Biochemist: How does a binder cover a helical surface where leucines and alanines lie among charged side chains? It has to bury the greasy parts without stranding a charge away from water. Our target is a DUF465 domain-containing protein from Nitrobacteraceae, possibly just one domain of it.

The target sequence is: MSGVSEPPQLRIITLRAQIAELGAAIRLLRQAGMDNAAAELLLVRKRAELEGLMLPGRSARSDPPTGEV

The starting minibinder, of 84 residues, is: PSAEEEKERVVEAFREGARPEFEKIGLSESKVERILKAIREEDRLFGFIKGVVELARSLPPEPKRLLLRVALQIAIEIAEEEAQ

In silico complex, binder last:
Amino acid sequence: MSGVSEPPQLRIITLRAQIAELGAAIRLLRQAGMDNAAAELLLVRKRAELEGLMLPGRSARSDPPTGEV
Amino acid sequence: PSAEEEKERVVEAFREGARPEFEKIGLSESKVERILKAIREEDRLFGFIKGVVELARSLPPEPKRLLLRVALQIAIEIAEEEAQ
Repeated sequence: MSGVSEPPQLRIITLRAQIAELGAAIRLLRQAGMDNAAAELLLVRKRAELEGLMLPGRSARSDPPTGEV
Repeated sequence: PSAEEEKERVVEAFREGARPEFEKIGLSESKVERILKAIREEDRLFGFIKGVVELARSLPPEPKRLLLRVALQIAIEIAEEEAQ
């Protein structure tokens, strides 16, 4: 397990890989006629986390610059 | 065979199939047992994991690992939500 504070660029790379893997798994589940609602929800959550890391300049629970509004 | 015996067979199959993924992310044995407990107790999660185990038997190694990795992540998320 990596350290408590992961650099946001590394987290972005990790999230993109996880999103790609989820997409591939959803296709497998769909082809098999399986319920994929939980996988889709996880995908939505990871996409939202990725967008949060990219757009507002990183609003993590870490201690960012105190001027964050 | 009873419903309890089927549940244990499915849980064991998932445990063995996902073992490389457990080890890769470093889950402790106690965390693994909590995840498996959640699979037994949540009917929708159990049904999903049962389908995953059955599908994985017919997959080549790479998509099989992918599917089991994703199923493990889903089980972790659900187990952590119950703890809150």

Structural biologist: Every structure and outcome we discuss is predicted, and none comes from measurement. Initially, the binder's third helix sets F48 and L55 against the patch formed by target L29, A32 and M34. Its fourth helix lays L66, L67, V70, I74 and E77 along the target, while binder R69 and E81 form salt bridges with target E21 and R45, respectively. Each round mutates the working design, meaning the best so far.

Biochemist: Is complex formation favoured or disfavoured by L67A with I74V?

Structural biologist: Disfavoured, in the prediction. Binder L67 rests on target L29, and I74 on target A38 and A39. Both mutations remove hydrophobic bulk, which may loosen the fit, but the variant has no reliable placement to inspect. The starting design stays.

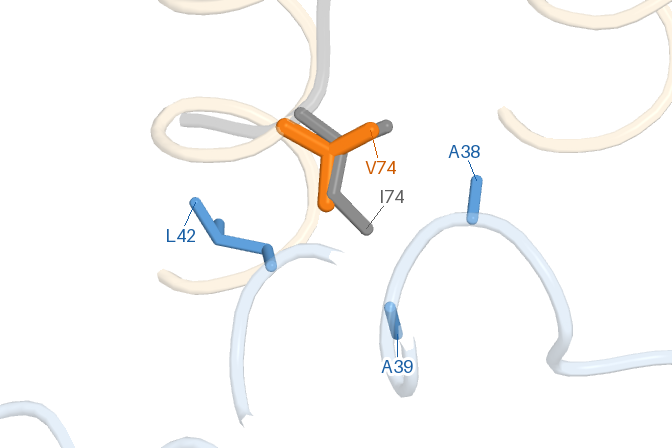
I74V beside target A38, A39 and L42, with the old side chain gray, the new one orange and target residues blue. Only one of the repeated predictions is pictured each time, with dashes for its possible hydrogen bonds; only those that persist from model to model count as bonds in the text.

Biochemist: Do P63Q and Q73M together tend to improve or spoil binding?

Structural biologist: They are predicted to improve it, and both enter the working design. In the fourth helix, P63 only grazes target L28, whereas Q63 packs against it. Q73 skims target L42 and K46, whereas M73 settles against target Q18. Fuller packing at either position could explain the gain.

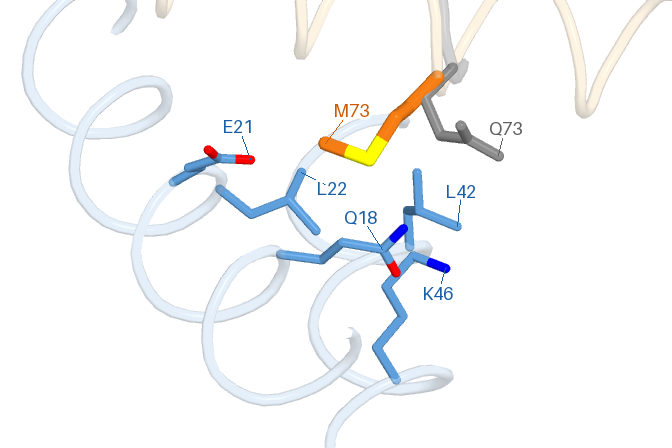
Q73M among target Q18, E21, L22, L42 and K46.

Biochemist: Before I put F48R and L66F on the order sheet, do they hurt binding?

Structural biologist: Yes, predicted binding suffers badly. Binder F48 covers target L29, and L66 meets target E21 and A24. Arginine brings charge to a greasy patch, and phenylalanine may crowd the leucine's space. Both ideas are inferences, since the new complex is too uncertain to read.

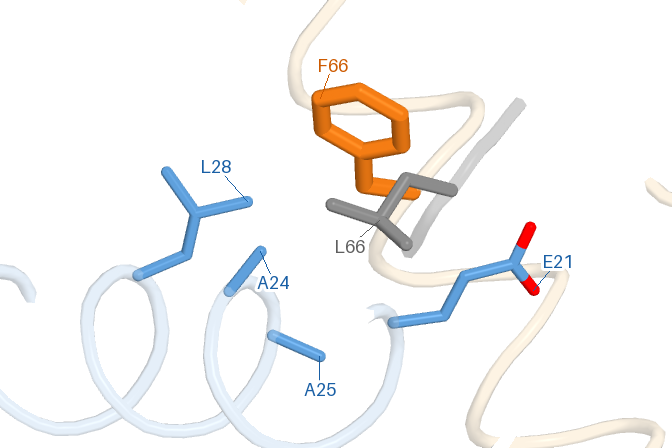
L66F near target E21, A24, A25 and L28.

Biochemist: So if I introduce F48I and L67K, does binding go down?

Structural biologist: Yes, it is expected to drop sharply. Both original side chains lean on target L29, from different binder helices. No dependable arrangement emerges for the variant, but losing the ring and adding a charge plausibly leaves that leucine poorly covered.

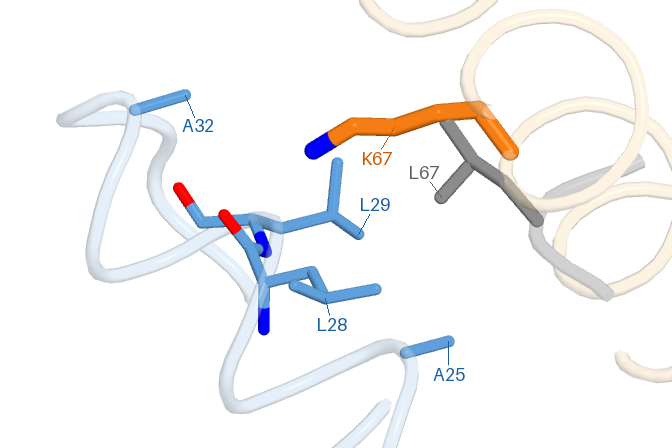
L67K beside target A25, L28, L29 and A32.

Biochemist: Comment on whether L66K with R69K favours or disfavours binding.

Structural biologist: The pair strongly disfavours modelled binding. Binder L66 packs against target E21 and A24, while R69 both touches E21 and pairs with its charge. Lysines might seem suited to a glutamate, yet the variant cannot be placed with confidence. Perhaps leucine's compact hydrocarbon matters more than extra positive charge.

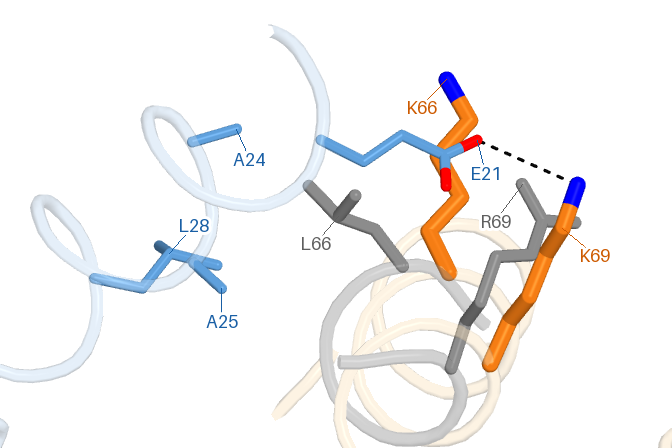
L66K and R69K near target E21, A24, A25 and L28.

Biochemist: Is binding worse or better with L55M and R69A?

Structural biologist: Neither; the prediction is about unchanged, so they are not kept. Binder M55 retains target A32 and M34 and adds L28 and L29, while binder M73 gains target L42. A69 gives up the salt bridge to target E21. Either that bridge is dispensable or the added packing offsets its loss.

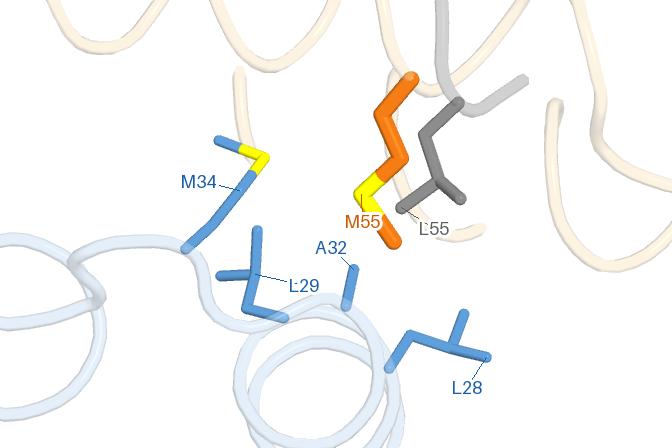
L55M against target L28, L29, A32 and M34.

Biochemist: Is complex formation favoured or disfavoured by G17A with I74V?

Structural biologist: Favoured, as computed, and both join the working design. Binder V74 keeps target A38 and A39 and adds L42. Binder F48 now reaches those alanines too, and L55 trades target M34 for L28. The smaller valine may let the helices seat more closely. A17, in the binder's first helix, makes no lasting target contact, though alanine could steady that helix, so neither mutation gets sole credit. I74V also appears in the first round, which casts suspicion on L67A there, although the backgrounds differ.

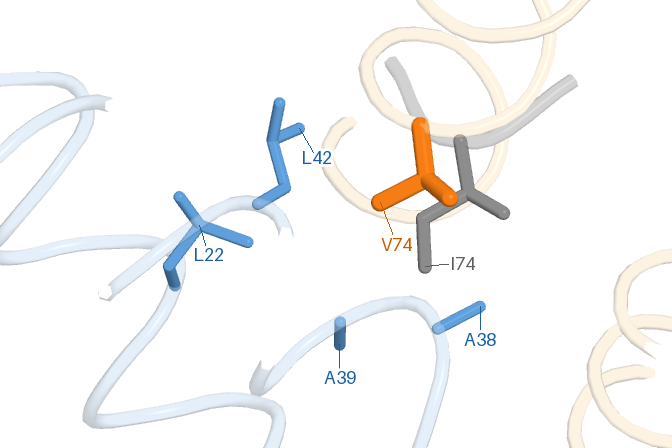
I74V among target L22, A38, A39 and L42.

Biochemist: Would restoring the original residues, through M73Q and V74I, improve or spoil binding?

Structural biologist: It spoils predicted binding considerably. In the working design, M73 lies against target Q18, L22 and L42; glutamine merely brushes L42. Binder I74 lacks valine's contact with that leucine, and F48 withdraws from target A38 and A39. This supports M73 and V74 as a pair, without separating their contributions.

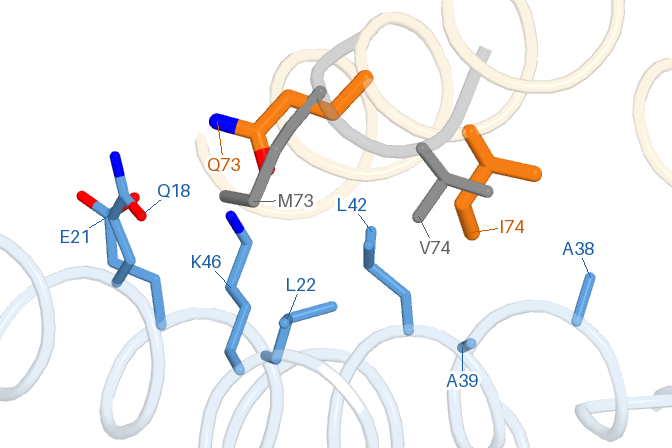
V74I and M73Q with target Q18, E21, L22, A38, A39, L42 and K46.

Biochemist: Before I order K31L with M73E, does that hurt binding?

Structural biologist: Yes, modelled binding suffers. Position 31, in the binder's second helix, has no persistent target contact either way. Binder E73 hydrogen-bonds to target Q18 and pairs with K46, but loses L22 and L42 and sits near the like charge of target E21. Binder E77 also loses its own bridge to K46, so the new polar contacts seem a poor exchange.

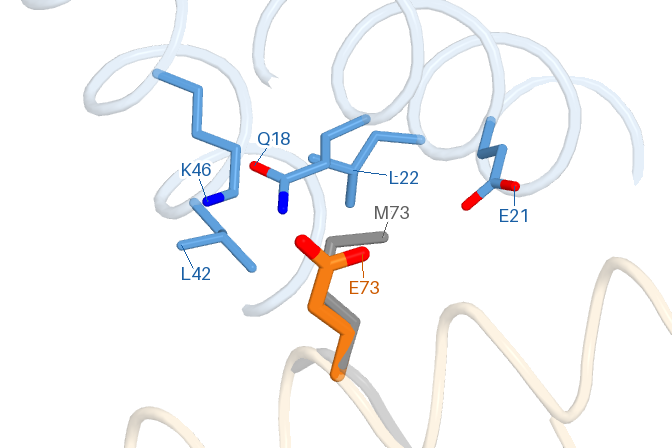
M73E among target Q18, E21, L22, L42 and K46.

Biochemist: If I introduce G47H and L55I, does binding go down?

Structural biologist: Yes, it drops in the prediction. Both sit in the third helix. H47 packs against target D35, which glycine hardly reaches, and I55 keeps target L28, L29 and A32 while adding M34. The contacts do not explain the decline.

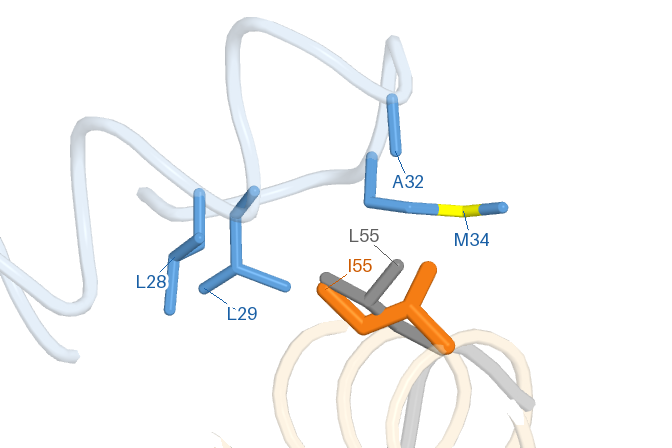
L55I against target L28, L29, A32 and M34.

Biochemist: Tell me whether G47Y with M73N favours or disfavours binding.

Structural biologist: It disfavours computed binding. Binder Y47 rests on target D35, but N73 holds none of methionine's contacts with target Q18, L22 and L42. Asparagine is probably too short and polar to span them. Packing also shifts elsewhere, with binder L67 gaining target A25 and binder L66 losing target A24.

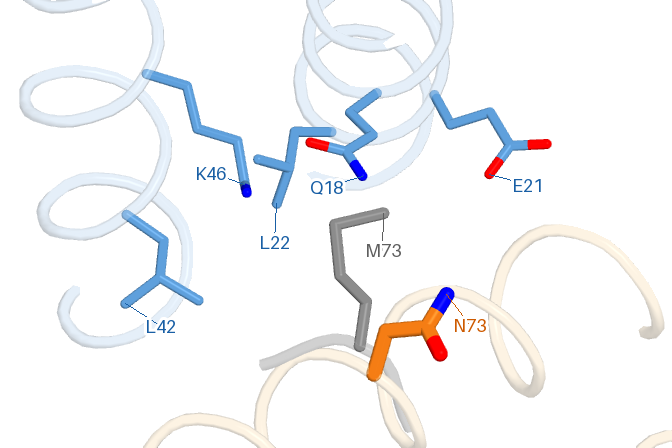
M73N near target Q18, E21, L22, L42 and K46.

Biochemist: Is binding worse or better with F48L and R69W?

Structural biologist: Much worse, by prediction. Binder F48 spans target L29, A38 and A39, whereas leucine only skims L29 and D35. Binder L55 loses target L28 and L29 as well. W69 still lies against target E21, with a hydrogen bond replacing the salt bridge. I suspect the missing phenyl ring, though tryptophan may contribute.

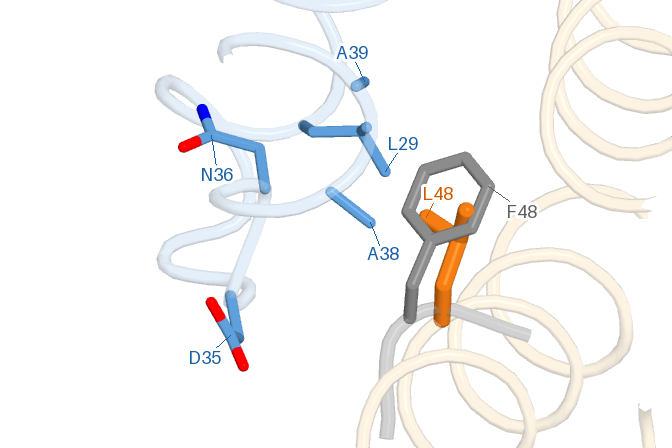
F48L beside target L29, D35, N36, A38 and A39.

Biochemist: Is complex formation favoured or disfavoured by M73Y with I78K?

Structural biologist: Heavily disfavoured, in the model. Binder Y73 keeps target Q18 and hydrogen-bonds to E21, but abandons L22 and L42; a rigid ring may not follow methionine's path. Position 78, in the fourth helix, scarcely meets target A38 before or after. Binder E77 switches from target K46 to R45, and both F48 and L55 lose some packing.

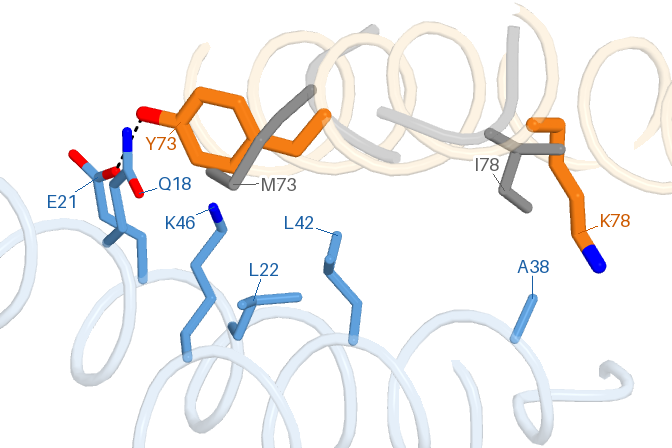
M73Y and I78K with target Q18, E21, L22, A38, L42 and K46.

Biochemist: Do V70L and E81D tend to improve or spoil binding?

Structural biologist: They are expected to spoil it severely. Binder V70 fits against target E21, L22 and A25, and E81 bridges to target R45. Leucine may be too bulky, or aspartate too short, but there is no trustworthy bound structure to settle it.

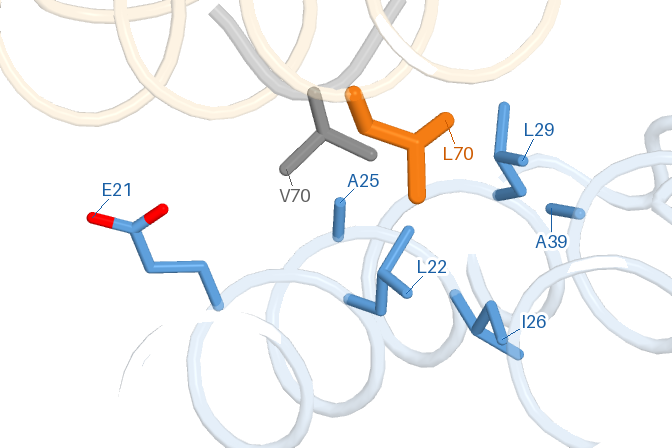
V70L among target E21, L22, A25, I26, L29 and A39.

Biochemist: Before G47K and V70K go on the order sheet, do they hurt binding?

Structural biologist: Yes, predicted binding suffers greatly, and the binder's position becomes uncertain. Lysine at 47 might reach target D35, but lysine at 70 puts a long, charged chain where valine nestles against target L22 and A25. That probably fits poorly, even with target E21 nearby.

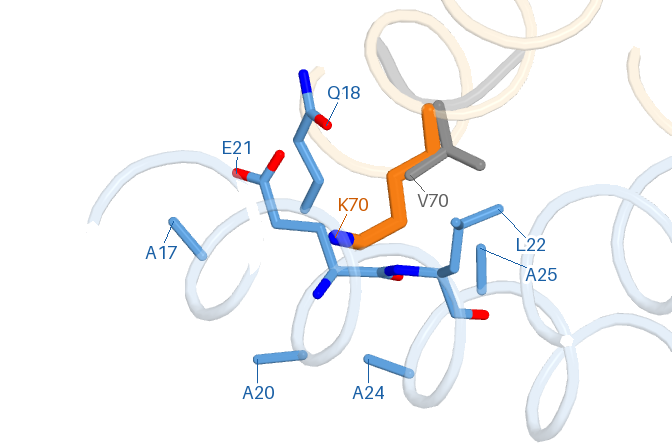
V70K, laid onto the earlier design's pose, near target Q18, E21, L22, A24 and A25.

Biochemist: So with L66H and V74S, does binding go down?

Structural biologist: Yes, computed binding falls steeply. Binder L66 covers target E21 and A24, and V74 covers target A38, A39 and L42. Making both more polar presumably weakens hydrophobic burial, although no convincing complex emerges to show the new contacts.

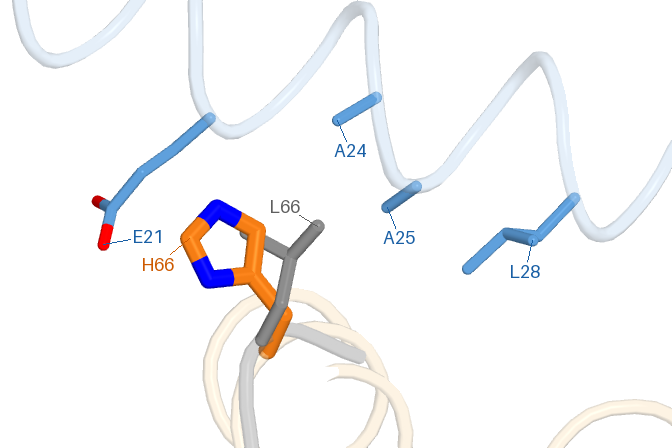
L66H near target E21, A24, A25 and L28.

Biochemist: Comment on whether G47Y with M73S favours or disfavours binding.

Structural biologist: It is predicted to disfavour binding strongly. Binder Y47 only grazes target D35, as glycine does, while S73 has no stable hold on the target. Binder R69 also loses its packing against target E21. Serine seems too small to replace methionine across target Q18, L22 and L42.

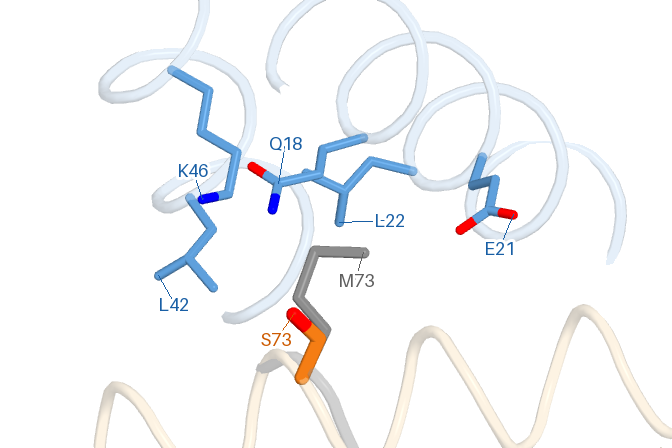
M73S near target Q18, E21, L22, L42 and K46.

Biochemist: Which design comes out best overall?

Structural biologist: The one carrying G17A, P63Q, Q73M and I74V. It is predicted to bind far better than the start, with a confidently modelled interface.

Its sequence is: PSAEEEKERVVEAFREAARPEFEKIGLSESKVERILKAIREEDRLFGFIKGVVELARSLPPEQKRLLLRVALMVAIEIAEEEAQ

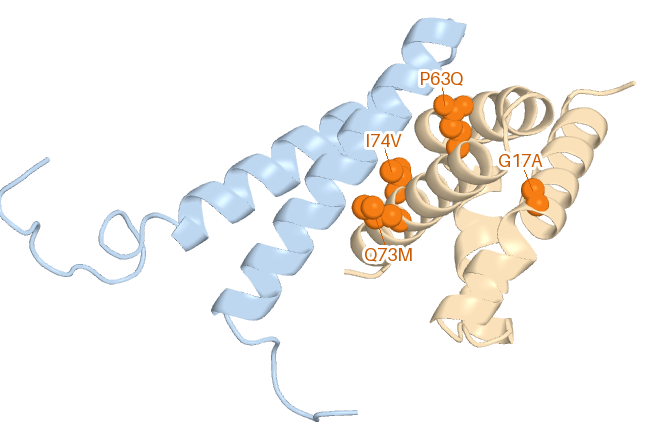
The final complex, with the target pale blue, the binder pale orange and the side chains changed by G17A, P63Q, Q73M and I74V as orange spheres.

Biochemist: What does this target want from a binder?

Structural biologist: The predictions favour a closely fitted hydrophobic face. On the third helix, that means aromatic F48 across target L29, A38 and A39, and an aliphatic chain at 55 over target L28, L29 and A32. On the fourth, it means leucines at 66 and 67, compact valines at 70 and 74, and flexible M73 reaching target Q18, L22 and L42. Around that face, binder Q63 rests on target L28, and glutamates at 77 and 81 pair with target K46 and R45. Binder R69 pairs with target E21, though alanine is tolerated there alongside L55M.

The predictions argue against charged or polar replacements within the hydrophobic face, extra bulk at 66 or 70, and large side chains at 47. Because the mutations come in pairs, these preferences are inferences, best supported where different replacements agree, as at 48, 66 and 73.